# An antibody Fv on the strand face of a cupin domain

The target is a cupin domain-containing protein from Bacteroidota, and the binder is an antibody Fv made of a VH and a VL.

Target sequence: MNLSDIITVADKAVTAKNVLKATGTVTLLQIKKGGILNHHQSQTDAMLVLLSGKAVYEEAERTVVLTKIHDFVQIPAKVTHWVVGDEQSLLLLIQ

Starting design, VH and VL: VH: QVQLQQSGPGLVKPSGTLSLTCAVSGASITSDVRYSWVRQSPGRGLEWIGGIFYNGFTIYSPSLKSRVTMSVDQPKNQFSLHLTSVTAADTAVYYCARKHQGSEYWGQGTLVTVSS VL: DIQLTQSPSSLSVSVGDRVTITCRASQADSNVVAWYQQKPGKAPKLLLYATDKLQSGVPSRFSGSGSGTDFTLTISSLQPEDFATYYCQHGGPNRFFGGGTKVEIK

Modelled complex:
Amino acid sequence: MNLSDIITVADKAVTAKNVLKATGTVTLLQIKKGGILNHHQSQTDAMLVLLSGKAVYEEAERTVVLTKIHDFVQIPAKVTHWVVGDEQSLLLLIQ
Amino acid sequence: QVQLQQSGPGLVKPSGTLSLTCAVSGASITSDVRYSWVRQSPGRGLEWIGGIFYNGFTIYSPSLKSRVTMSVDQPKNQFSLHLTSVTAADTAVYYCARKHQGSEYWGQGTLVTVSS
Amino acid sequence: DIQLTQSPSSLSVSVGDRVTITCRASQADSNVVAWYQQKPGKAPKLLLYATDKLQSGVPSRFSGSGSGTDFTLTISSLQPEDFATYYCQHGGPNRFFGGGTKVEIK
Repeated sequence: MNLSDIITVADKAVTAKNVLKATGTVTLLQIKKGGILNHHQSQTDAMLVLLSGKAVYEEAERTVVLTKIHDFVQIPAKVTHWVVGDEQSLLLLIQ
Repeated sequence: QVQLQQSGPGLVKPSGTLSLTCAVSGASITSDVRYSWVRQSPGRGLEWIGGIFYNGFTIYSPSLKSRVTMSVDQPKNQFSLHLTSVTAADTAVYYCARKHQGSEYWGQGTLVTVSS
Repeated sequence: DIQLTQSPSSLSVSVGDRVTITCRASQADSNVVAWYQQKPGKAPKLLLYATDKLQSGVPSRFSGSGSGTDFTLTISSLQPEDFATYYCQHGGPNRFFGGGTKVEIK
């Protein structure tokens, strides 16, 4: 199976689908160019991995520009952050 | 020590283009920094114009998005603001800013007057 | 888009007073703000970031708190150098400012 086939209709600036439900959660994120996963907090430590495209992760203390496939950022629990697509991007959120 | 030095014309004719440059010294333009432009007029207080990252990606204020562009010149260690179709409402003091790991540095400010 | 409403728009206070300035976000959830001080003819100076974190070199009489929609800047005992205009700024992707609060000598 291919992860790009899981999101077939994307009318919104941000579309999310769960691909595994177990003790933790793995979420596939697609962010269109200029789309914003608006400021929020993760309840647990998380990891965000770039699968394709380019995106910017920011929090109060850090800016991380994700430009290469497999670039990632670790997200501490309870820290407010946001993500913007520089171009259409596919990301894997592990939490 | 990081310093931001602004340059550009202080007078722009109506319908013209406002252009400002911010030169960074004491640090290189890097991937872990947001660069910003902010303006201030008495009628509107502080107004965020937009931000730019080292690779040229931009986030613009929705109210100015149609008239604003920003660019980064990594070799010259500079970033720039262009605002088109200016009117008297664009008369303000313009500031550049650099945020890195909780630290924030501001340019000296440039008064730009839109007048014939 | 998140909008920030500051109150009050101005304060008349005396040295030694406890000053509280509020900033209200138009939408709830995971908001975070920064606070700036600005004196006439000068660039804004960052006081607090991430709602409650004190910037290096800022006196401990400045503190921040809040969550959800409601955020406060507190000056525990106003000093002569604290007469200025104060702004909150949203810490999200769009860095909108509040309208400002002018703190004046009574």

All of this is computed: the structures are models, and each verdict comes from a prediction of how well the two partners fit, not from a binding experiment. Residues are numbered sequentially along each chain, not by an antibody scheme.

## The site

Cupins are built around a barrel of beta strands, and the site modelled here combines strand residues with neighbouring loops. Val56, Thr63, Val65, Trp82 and Val84 of the target offer mostly hydrophobic surface. Glu58 and Glu61 add negative charge, and His39, Gln41 and Thr80 supply polar partners.

In the starting design, VH covers the valines with Phe53, Tyr54, Phe57 and Ile59, while VH Arg34 forms a salt bridge with target Glu58. VL reaches the His39 loop and Thr80 through CDR-L1, and Ile36 and Trp82 through CDR-L3. Each round below changes two residues of the working design, which is replaced only when a variant ranks better.

## CDR-L3 and CDR-L1 around His39, Thr80 and Trp82

The first round pairs VH Lys99Trp with VL Pro93Ile. Lys99, in CDR-H3, uses its side chain to hydrogen-bond to the backbone of target Ala60. Pro93, in CDR-L3, rests against Ile36 and Trp82. The pair is disfavored by the calculation, and the starting design stays in place. The model settles on no reliable placement for either new side chain, so the contacts cannot say which mutation matters more. One plausible cost is the lysine's amine, which tryptophan cannot replace at Ala60.

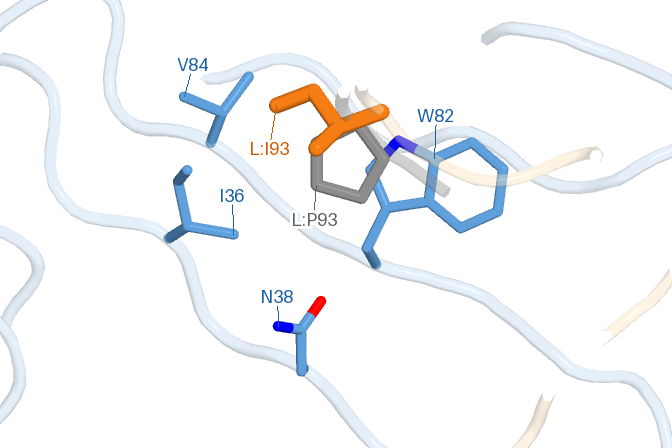
Close-up of VL Pro93Ile, with the old side chain in gray, the new one in orange, and target residues Ile36, Asn38, Trp82 and Val84 in blue. Dashes in these pictures mark polar contacts in a single prediction; some don't hold up in repeat predictions, and the text doesn't count them.

The next round combines VL Ser30Leu in CDR-L1 with VL Gly91Tyr in CDR-L3. Ser30 sits against His40 and Gln41, its side chain hydrogen-bonding to the backbone of Gln41 and its own backbone to Thr80. Gly91 has only slight contact with Trp82. The modelled interface improves greatly, and this variant becomes the working design. Leu30 now covers His39, His40 and Thr80 and keeps the backbone bond to Thr80. Tyr91 lies against Ala60 and Trp82, and its backbone bonds to His39. Both mutations add hydrophobic surface, which probably helps, though their shares cannot be separated.

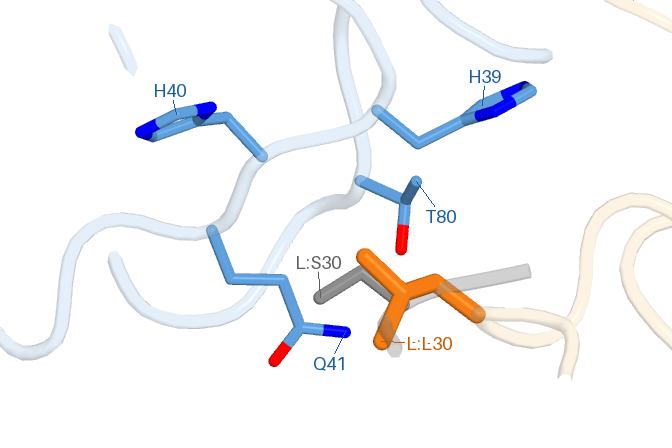
Close-up of VL Ser30Leu with target residues His39, His40, Gln41 and Thr80.

VL Tyr49Asp and VL Gly92Leu come together next. Tyr49, a framework residue, contacts Ala60 and Glu61 and hydrogen-bonds to Glu61. Gly92 lies close to His39 and Trp82 with little real contact. The variant is a far poorer predicted binder, and the working design is unchanged. Neither new residue has a dependable modelled position. Aspartate would put a negative charge near the negative Glu61, a likely penalty, but the leucine may contribute too.

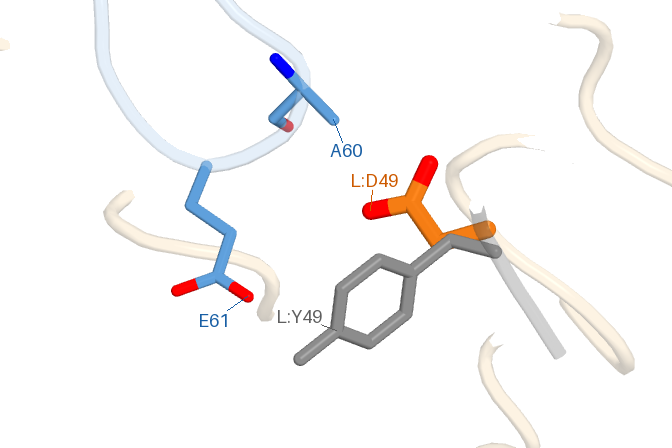
Close-up of VL Tyr49Asp with target residues Ala60 and Glu61.

Two aromatic swaps follow in VL, Leu30Tyr and Tyr91Phe. Leu30 covers His39, His40 and Thr80, while Tyr91 covers Ala60 and Trp82 and bonds to His39 through its backbone. The pair ranks worse and is set aside. Tyr30 moves to His40 and Gln41, keeping its backbone bond to Thr80, whereas Phe91 retains only Ala60. VL Ile2 and Asn31 pick up His39, but VL Pro93 loses Val84. The lost contacts with Trp82 and Val84 may outweigh the gains.

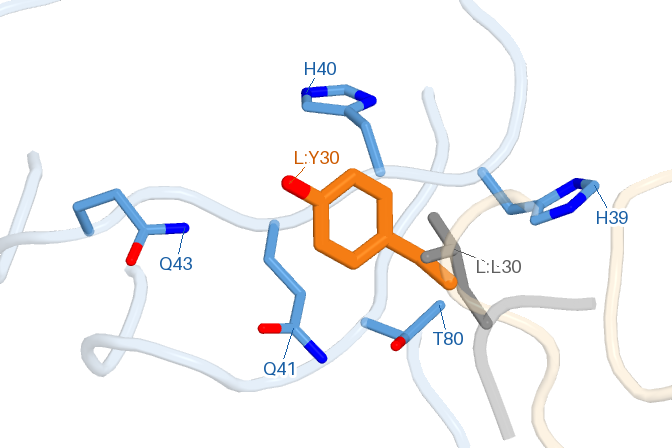
Close-up of VL Leu30Tyr with target residues His39, His40, Gln41, Gln43 and Thr80.

## CDR-H1 and CDR-H2 over the strands

Attention turns to VH with Asp32Thr in CDR-H1 and Phe57Ala in CDR-H2. Asp32 touches Val64 and Val65. Phe57 spreads across Val56, Val84, Gly85 and Asp86. The calculation disfavors this variant strongly, so the working design holds. No trustworthy contacts emerge for the new residues. Alanine is much smaller than phenylalanine and probably leaves much of that surface uncovered, although Asp32Thr could share the blame.

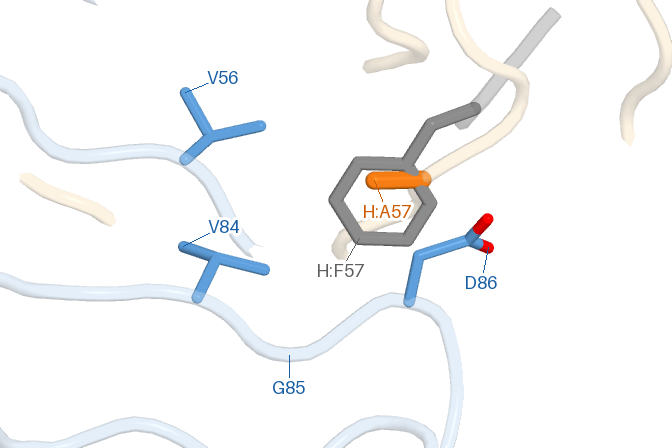
Close-up of VH Phe57Ala with target residues Val56, Val84, Gly85 and Asp86.

The same VH position changes again as Phe57Met, this time alongside VL Leu30Arg. The residues replaced are the phenylalanine over Val56 and Val84 and the leucine over His39, His40 and Thr80. The result is essentially level with the working design, which is therefore kept. Met57 covers all that Phe57 did and adds Lys54 and Ala55; Arg30 is left with Gln41 alone. Methionine is also large and hydrophobic, which may be why it can stand in for phenylalanine here. Whether it offsets a cost from arginine cannot be told.

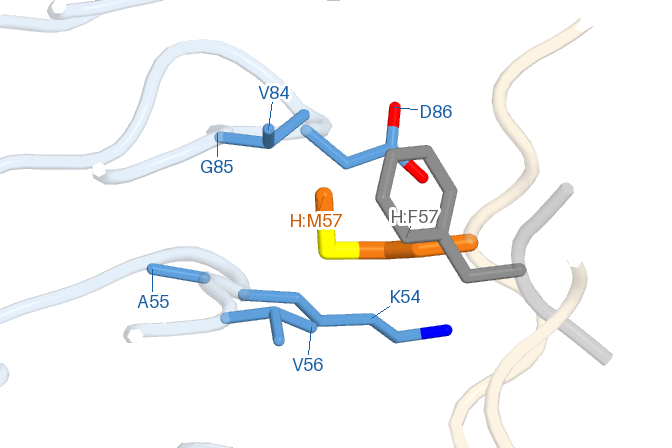
Close-up of VH Phe57Met with target residues Lys54, Ala55, Val56, Val84, Gly85 and Asp86.

VH Arg34Thr and VL Leu30Gln make up the following round. Arg34, in CDR-H1, holds the salt bridge to Glu58, and Leu30 still lies over His39, His40 and Thr80. Affinity is expected to fall sharply, and neither mutation is carried forward. The new side chains have no confident placement. Threonine carries no charge to pair with Glu58, which likely accounts for part of the drop; glutamine's share is unknown.

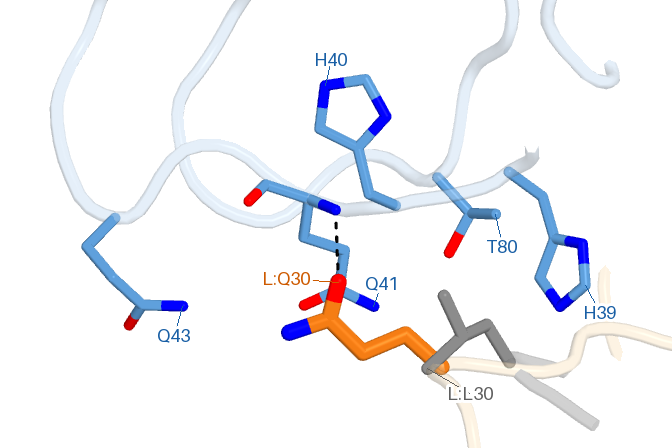
Close-up of VL Leu30Gln with target residues His39, His40, Gln41, Gln43 and Thr80.

VH Asp32Tyr now joins VH Tyr54Arg. Asp32 touches Val64 and Val65, and Tyr54 of CDR-H2 also lies on Val65. This variant ranks much worse and is dropped. Its interface is not modelled with enough confidence to read new contacts. A charged arginine is a poor match for a valine, which may be one reason, but the larger residue at position 32 changes at the same time.

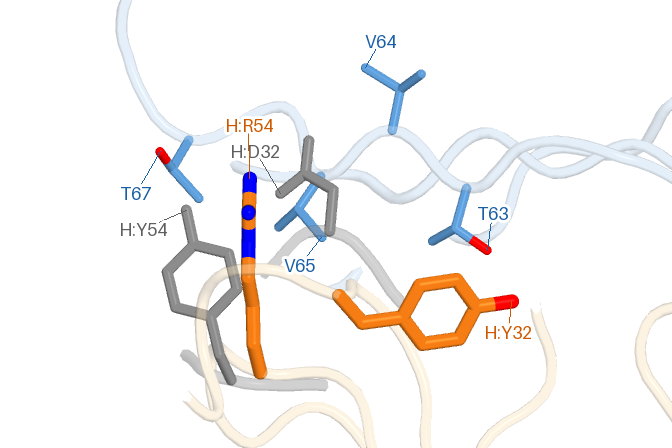
Close-up of VH Asp32Tyr and Tyr54Arg, the variant laid onto the earlier design's pose, with target residues Thr63, Val64, Val65 and Thr67.

## Around Glu61, Ile36 and Glu58

VH Gly102Ala in CDR-H3 is tried with VL Asn94Phe in CDR-L3. Gly102 is only in marginal contact with Glu61, and Asn94 has no lasting contact with the target. The combination is a better predicted binder and becomes the working design. Phe94 now rests on Ile36, while Ala102 makes only light contact with Ala60 and Glu61. VH Asn55 loses its contact with Thr67. The new hydrophobic pairing at Ile36 is the likelier source of the gain, though the alanine was not tested alone.

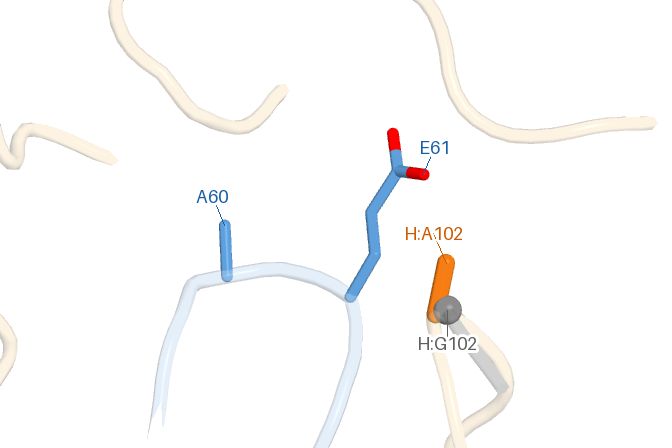
Close-up of VH Gly102Ala with target residues Ala60 and Glu61.

Arg34 changes again, to serine, together with VL Leu30Ile. The arginine is still paired with Glu58, and the leucine with His39, His40 and Thr80. The modelled interface deteriorates badly, and the working design stays. Ser34 only grazes Glu58 and Thr63. Ile30 reaches Gln41 and Thr80 and bonds to His39 through its backbone, but VL Tyr91 gives up its own bond to His39 and Pro93 loses Val84. Loss of the positive charge opposite Glu58 is again a reasonable suspect.

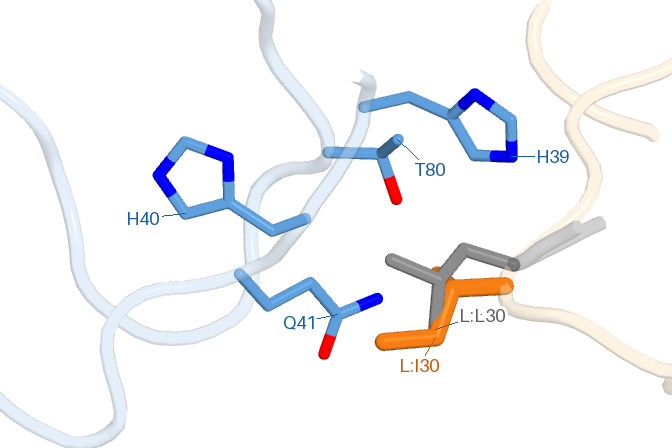
Close-up of VL Leu30Ile with target residues His39, His40, Gln41 and Thr80.

The next pair is VH Arg34Asn with VH Tyr54Ile, affecting the salt bridge to Glu58 and the tyrosine on Val65. Again the prediction is far worse, and nothing is adopted. Asn34 does hydrogen-bond to Glu58, but Ile54 finds no steady partner on the target. A neutral hydrogen bond may not make up for the lost charge pairing, and the missing contact at Val65 could add to the cost.

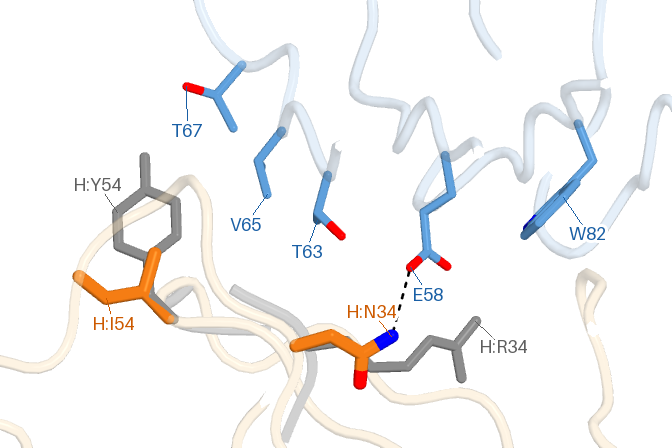
Close-up of VH Arg34Asn and Tyr54Ile with target residues Glu58, Thr63, Val65, Thr67 and Trp82.

VL Asp29Ile and VL Pro93Ala come next. Asp29, in CDR-L1, touches His39 and hydrogen-bonds to it. Pro93 contacts Ile36, Asn38, Trp82 and Val84. The variant is expected to reduce affinity and is not kept. Ile29 still touches His39 but cannot form the side-chain hydrogen bond, and Ala93 retains only Ile36. VH Asp32 and VL Asn31 gain hydrogen bonds to Val65 and Thr80, which do not rescue the score. The smaller alanine probably gives up useful surface, with the change at position 29 a possible second cost.

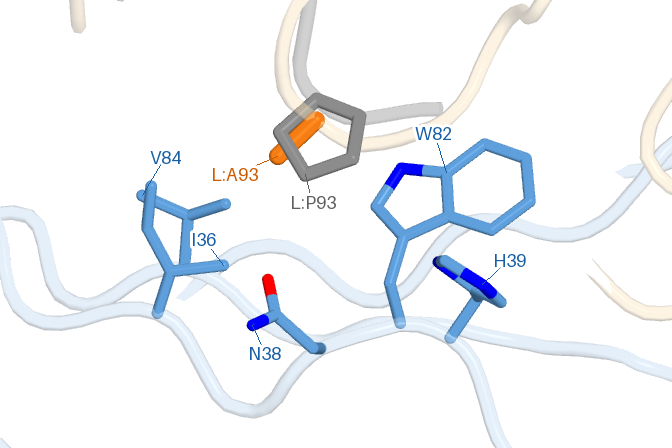
Close-up of VL Pro93Ala with target residues Ile36, Asn38, His39, Trp82 and Val84.

## Val65, His39 and Thr80 revisited

VH Tyr54Ser is paired with VL Val32Thr. Tyr54 covers Val65, and Val32 in CDR-L1 touches His39 and Thr80. The calculation ranks the pair worse, leaving the working design as it was. Ser54 makes no steady contact, whereas Thr32 keeps both of valine's neighbours. The loss therefore seems to lie more with the small, polar serine, although the threonine is not cleared.

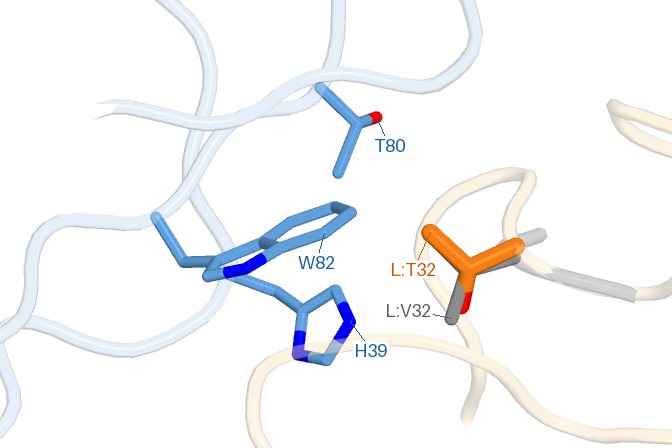
Close-up of VL Val32Thr with target residues His39, Thr80 and Trp82.

Val32 becomes isoleucine in a round that also brings back VL Tyr91Phe. Val32 touches His39 and Thr80; Tyr91 covers Ala60 and Trp82, with its backbone bonded to His39. The calculation sees no real difference, so the working design is retained. Ile32 shifts to Ala60 and Trp82, and Phe91 keeps every contact of the tyrosine. Both replacements remain hydrophobic, which may explain the even result.

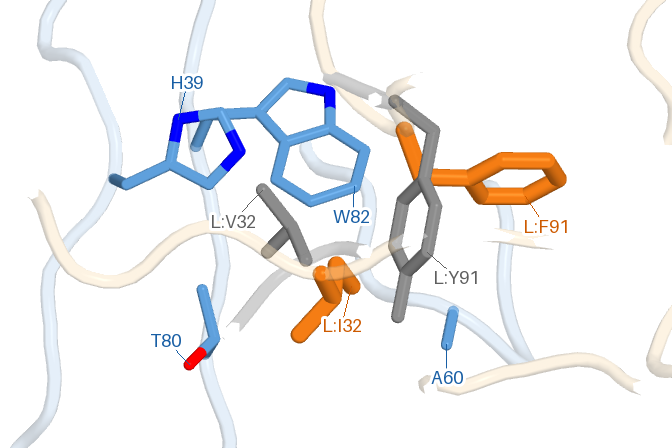
Close-up of VL Val32Ile and Tyr91Phe with target residues His39, Ala60, Thr80 and Trp82.

VL Asp29Ser and VL Lys53Phe follow. Asp29 holds His39 by contact and a hydrogen bond, while Lys53, in CDR-L2, has only a loose brush with Glu61 in the working design. The pair is strongly disfavored and goes no further. Ser29 scarcely meets His39, Phe53 meets nothing steadily, and the backbone bond from VL Tyr91 to His39 disappears. Weaker hold on His39 is the visible change, probably because serine is shorter and uncharged.

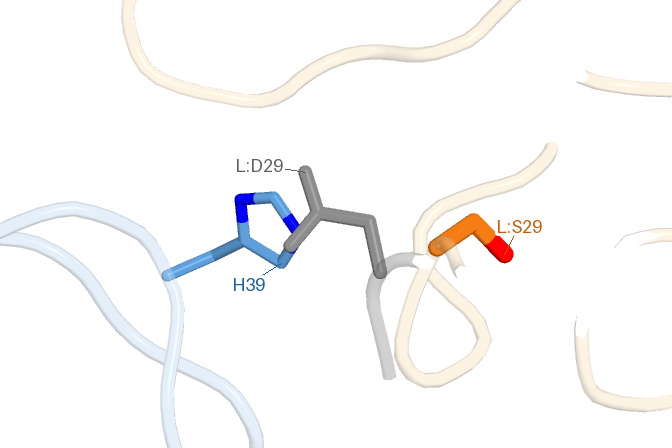
Close-up of VL Asp29Ser with target residue His39.

VH Tyr54Thr and VL Val32Pro are combined next, again at the residues facing Val65 and the His39–Thr80 pair. This is a much poorer predicted binder, and the working design remains. Thr54 has no steady contact, VH Phe53 loses Val65, and Pro32 only skims Thr80 and Trp82. Threonine is too small to replace the tyrosine's surface, and proline's rigidity may disturb CDR-L1; the two effects cannot be divided.

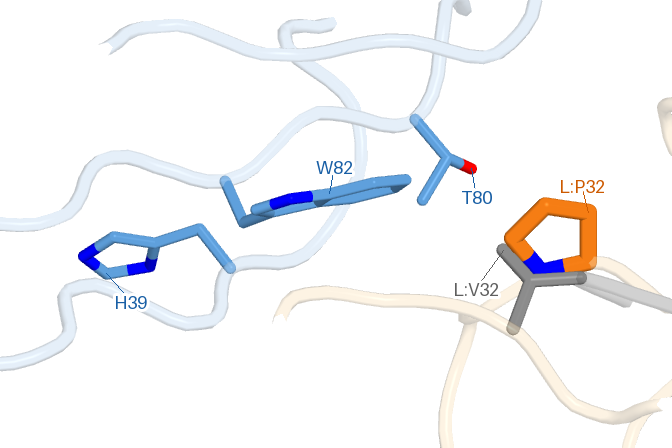
Close-up of VL Val32Pro with target residues His39, Thr80 and Trp82.

VH Tyr54Gly is then tested with VL Gly92Asn. The tyrosine is the one on Val65, and Gly92 sits near His39 and Trp82 with minimal contact. Predicted affinity drops heavily, and both mutations are left behind. No reliable pose is available for either. Glycine has no side chain to cover Val65, a likely part of the problem, while asparagine adds bulk at position 92.

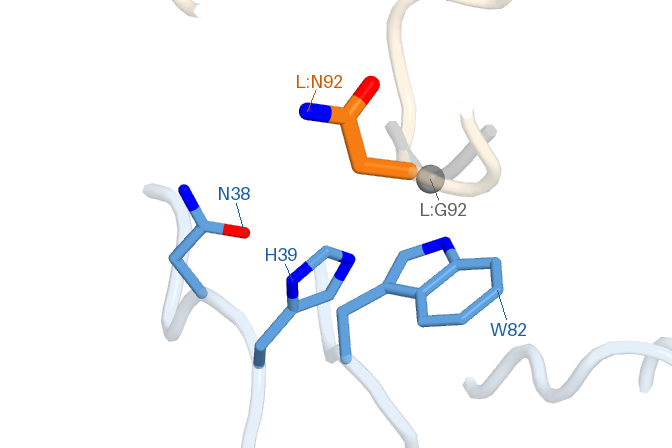
Close-up of VL Gly92Asn with target residues Asn38, His39 and Trp82.

VH Val33Ser in CDR-H1 is joined by VL Asn31Asp in CDR-L1. Val33 only lightly touches Thr63, and Asn31 has no steady contact. The pair is favored by the calculation and becomes the working design. Asp31 hydrogen-bonds to Thr80, and VH Ser31 gains contact with Val65; Ser33 still only skims Thr63, and the backbone bond from VL Leu30 to Thr80 is lost. The new polar contact at Thr80 is a plausible contributor, but the serine's effect is not isolated.

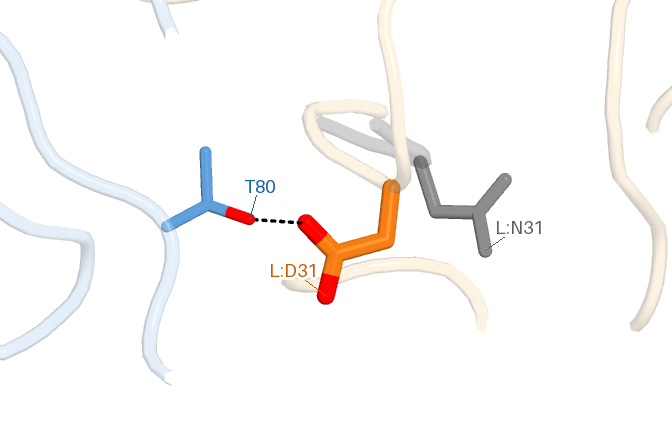
Close-up of VL Asn31Asp with target residue Thr80.

## The final complex

That variant is the overall best, and it ranks far better than the starting design. It differs by VH Val33Ser and Gly102Ala, and by VL Ser30Leu, Asn31Asp, Gly91Tyr and Asn94Phe.

Final design, VH and VL: VH: QVQLQQSGPGLVKPSGTLSLTCAVSGASITSDSRYSWVRQSPGRGLEWIGGIFYNGFTIYSPSLKSRVTMSVDQPKNQFSLHLTSVTAADTAVYYCARKHQASEYWGQGTLVTVSS VL: DIQLTQSPSSLSVSVGDRVTITCRASQADLDVVAWYQQKPGKAPKLLLYATDKLQSGVPSRFSGSGSGTDFTLTISSLQPEDFATYYCQHYGPFRFFGGGTKVEIK

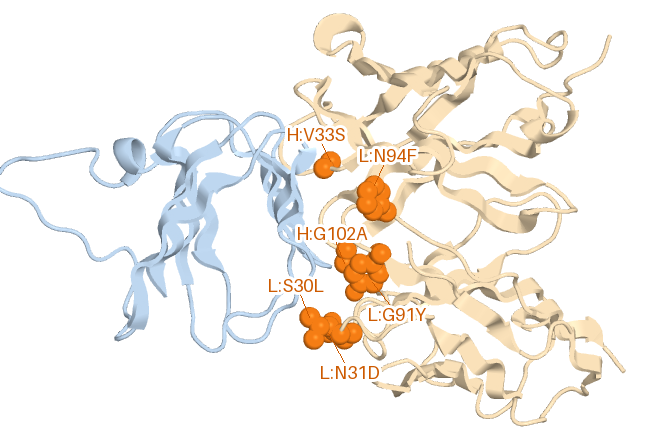
The whole final complex, with the target in pale blue, the binder in pale orange, and the side chains that differ from the start as orange spheres.

## What this target wants from a binder

The predictions favor a positive charge at VH 34, facing Glu58. Threonine, serine and asparagine there all come with large losses, though always beside a second mutation. At VH 54 they favor tyrosine on Val65: arginine, isoleucine, serine, threonine and glycine all rank worse, again in pairs. VH 57 appears to need a large hydrophobic side chain over Val56 and Val84, since methionine holds level and alanine does not.

On VL, leucine at position 30 belongs to the most improved pair. Tyrosine, glutamine and isoleucine there fall in losing pairs, while arginine falls in a neutral one. An aromatic residue at 91 suits Ala60 and Trp82; phenylalanine is neutral in one pairing and part of a loss in another. Proline at 93 is favored over isoleucine and alanine, and phenylalanine at 94 appears to make use of Ile36. Aspartate at 29 seems worth keeping for His39, and aspartate at 31 may help at Thr80. Position 32 accepts isoleucine, but proline looks risky.

The changes to avoid are those that remove the charge facing Glu58, shrink the side chains over the valines, or place negative charge beside Glu61. Substitutions at VH Asp32 and VL Gly92 also appear only in strongly disfavored pairs, so both are best left alone until tested singly.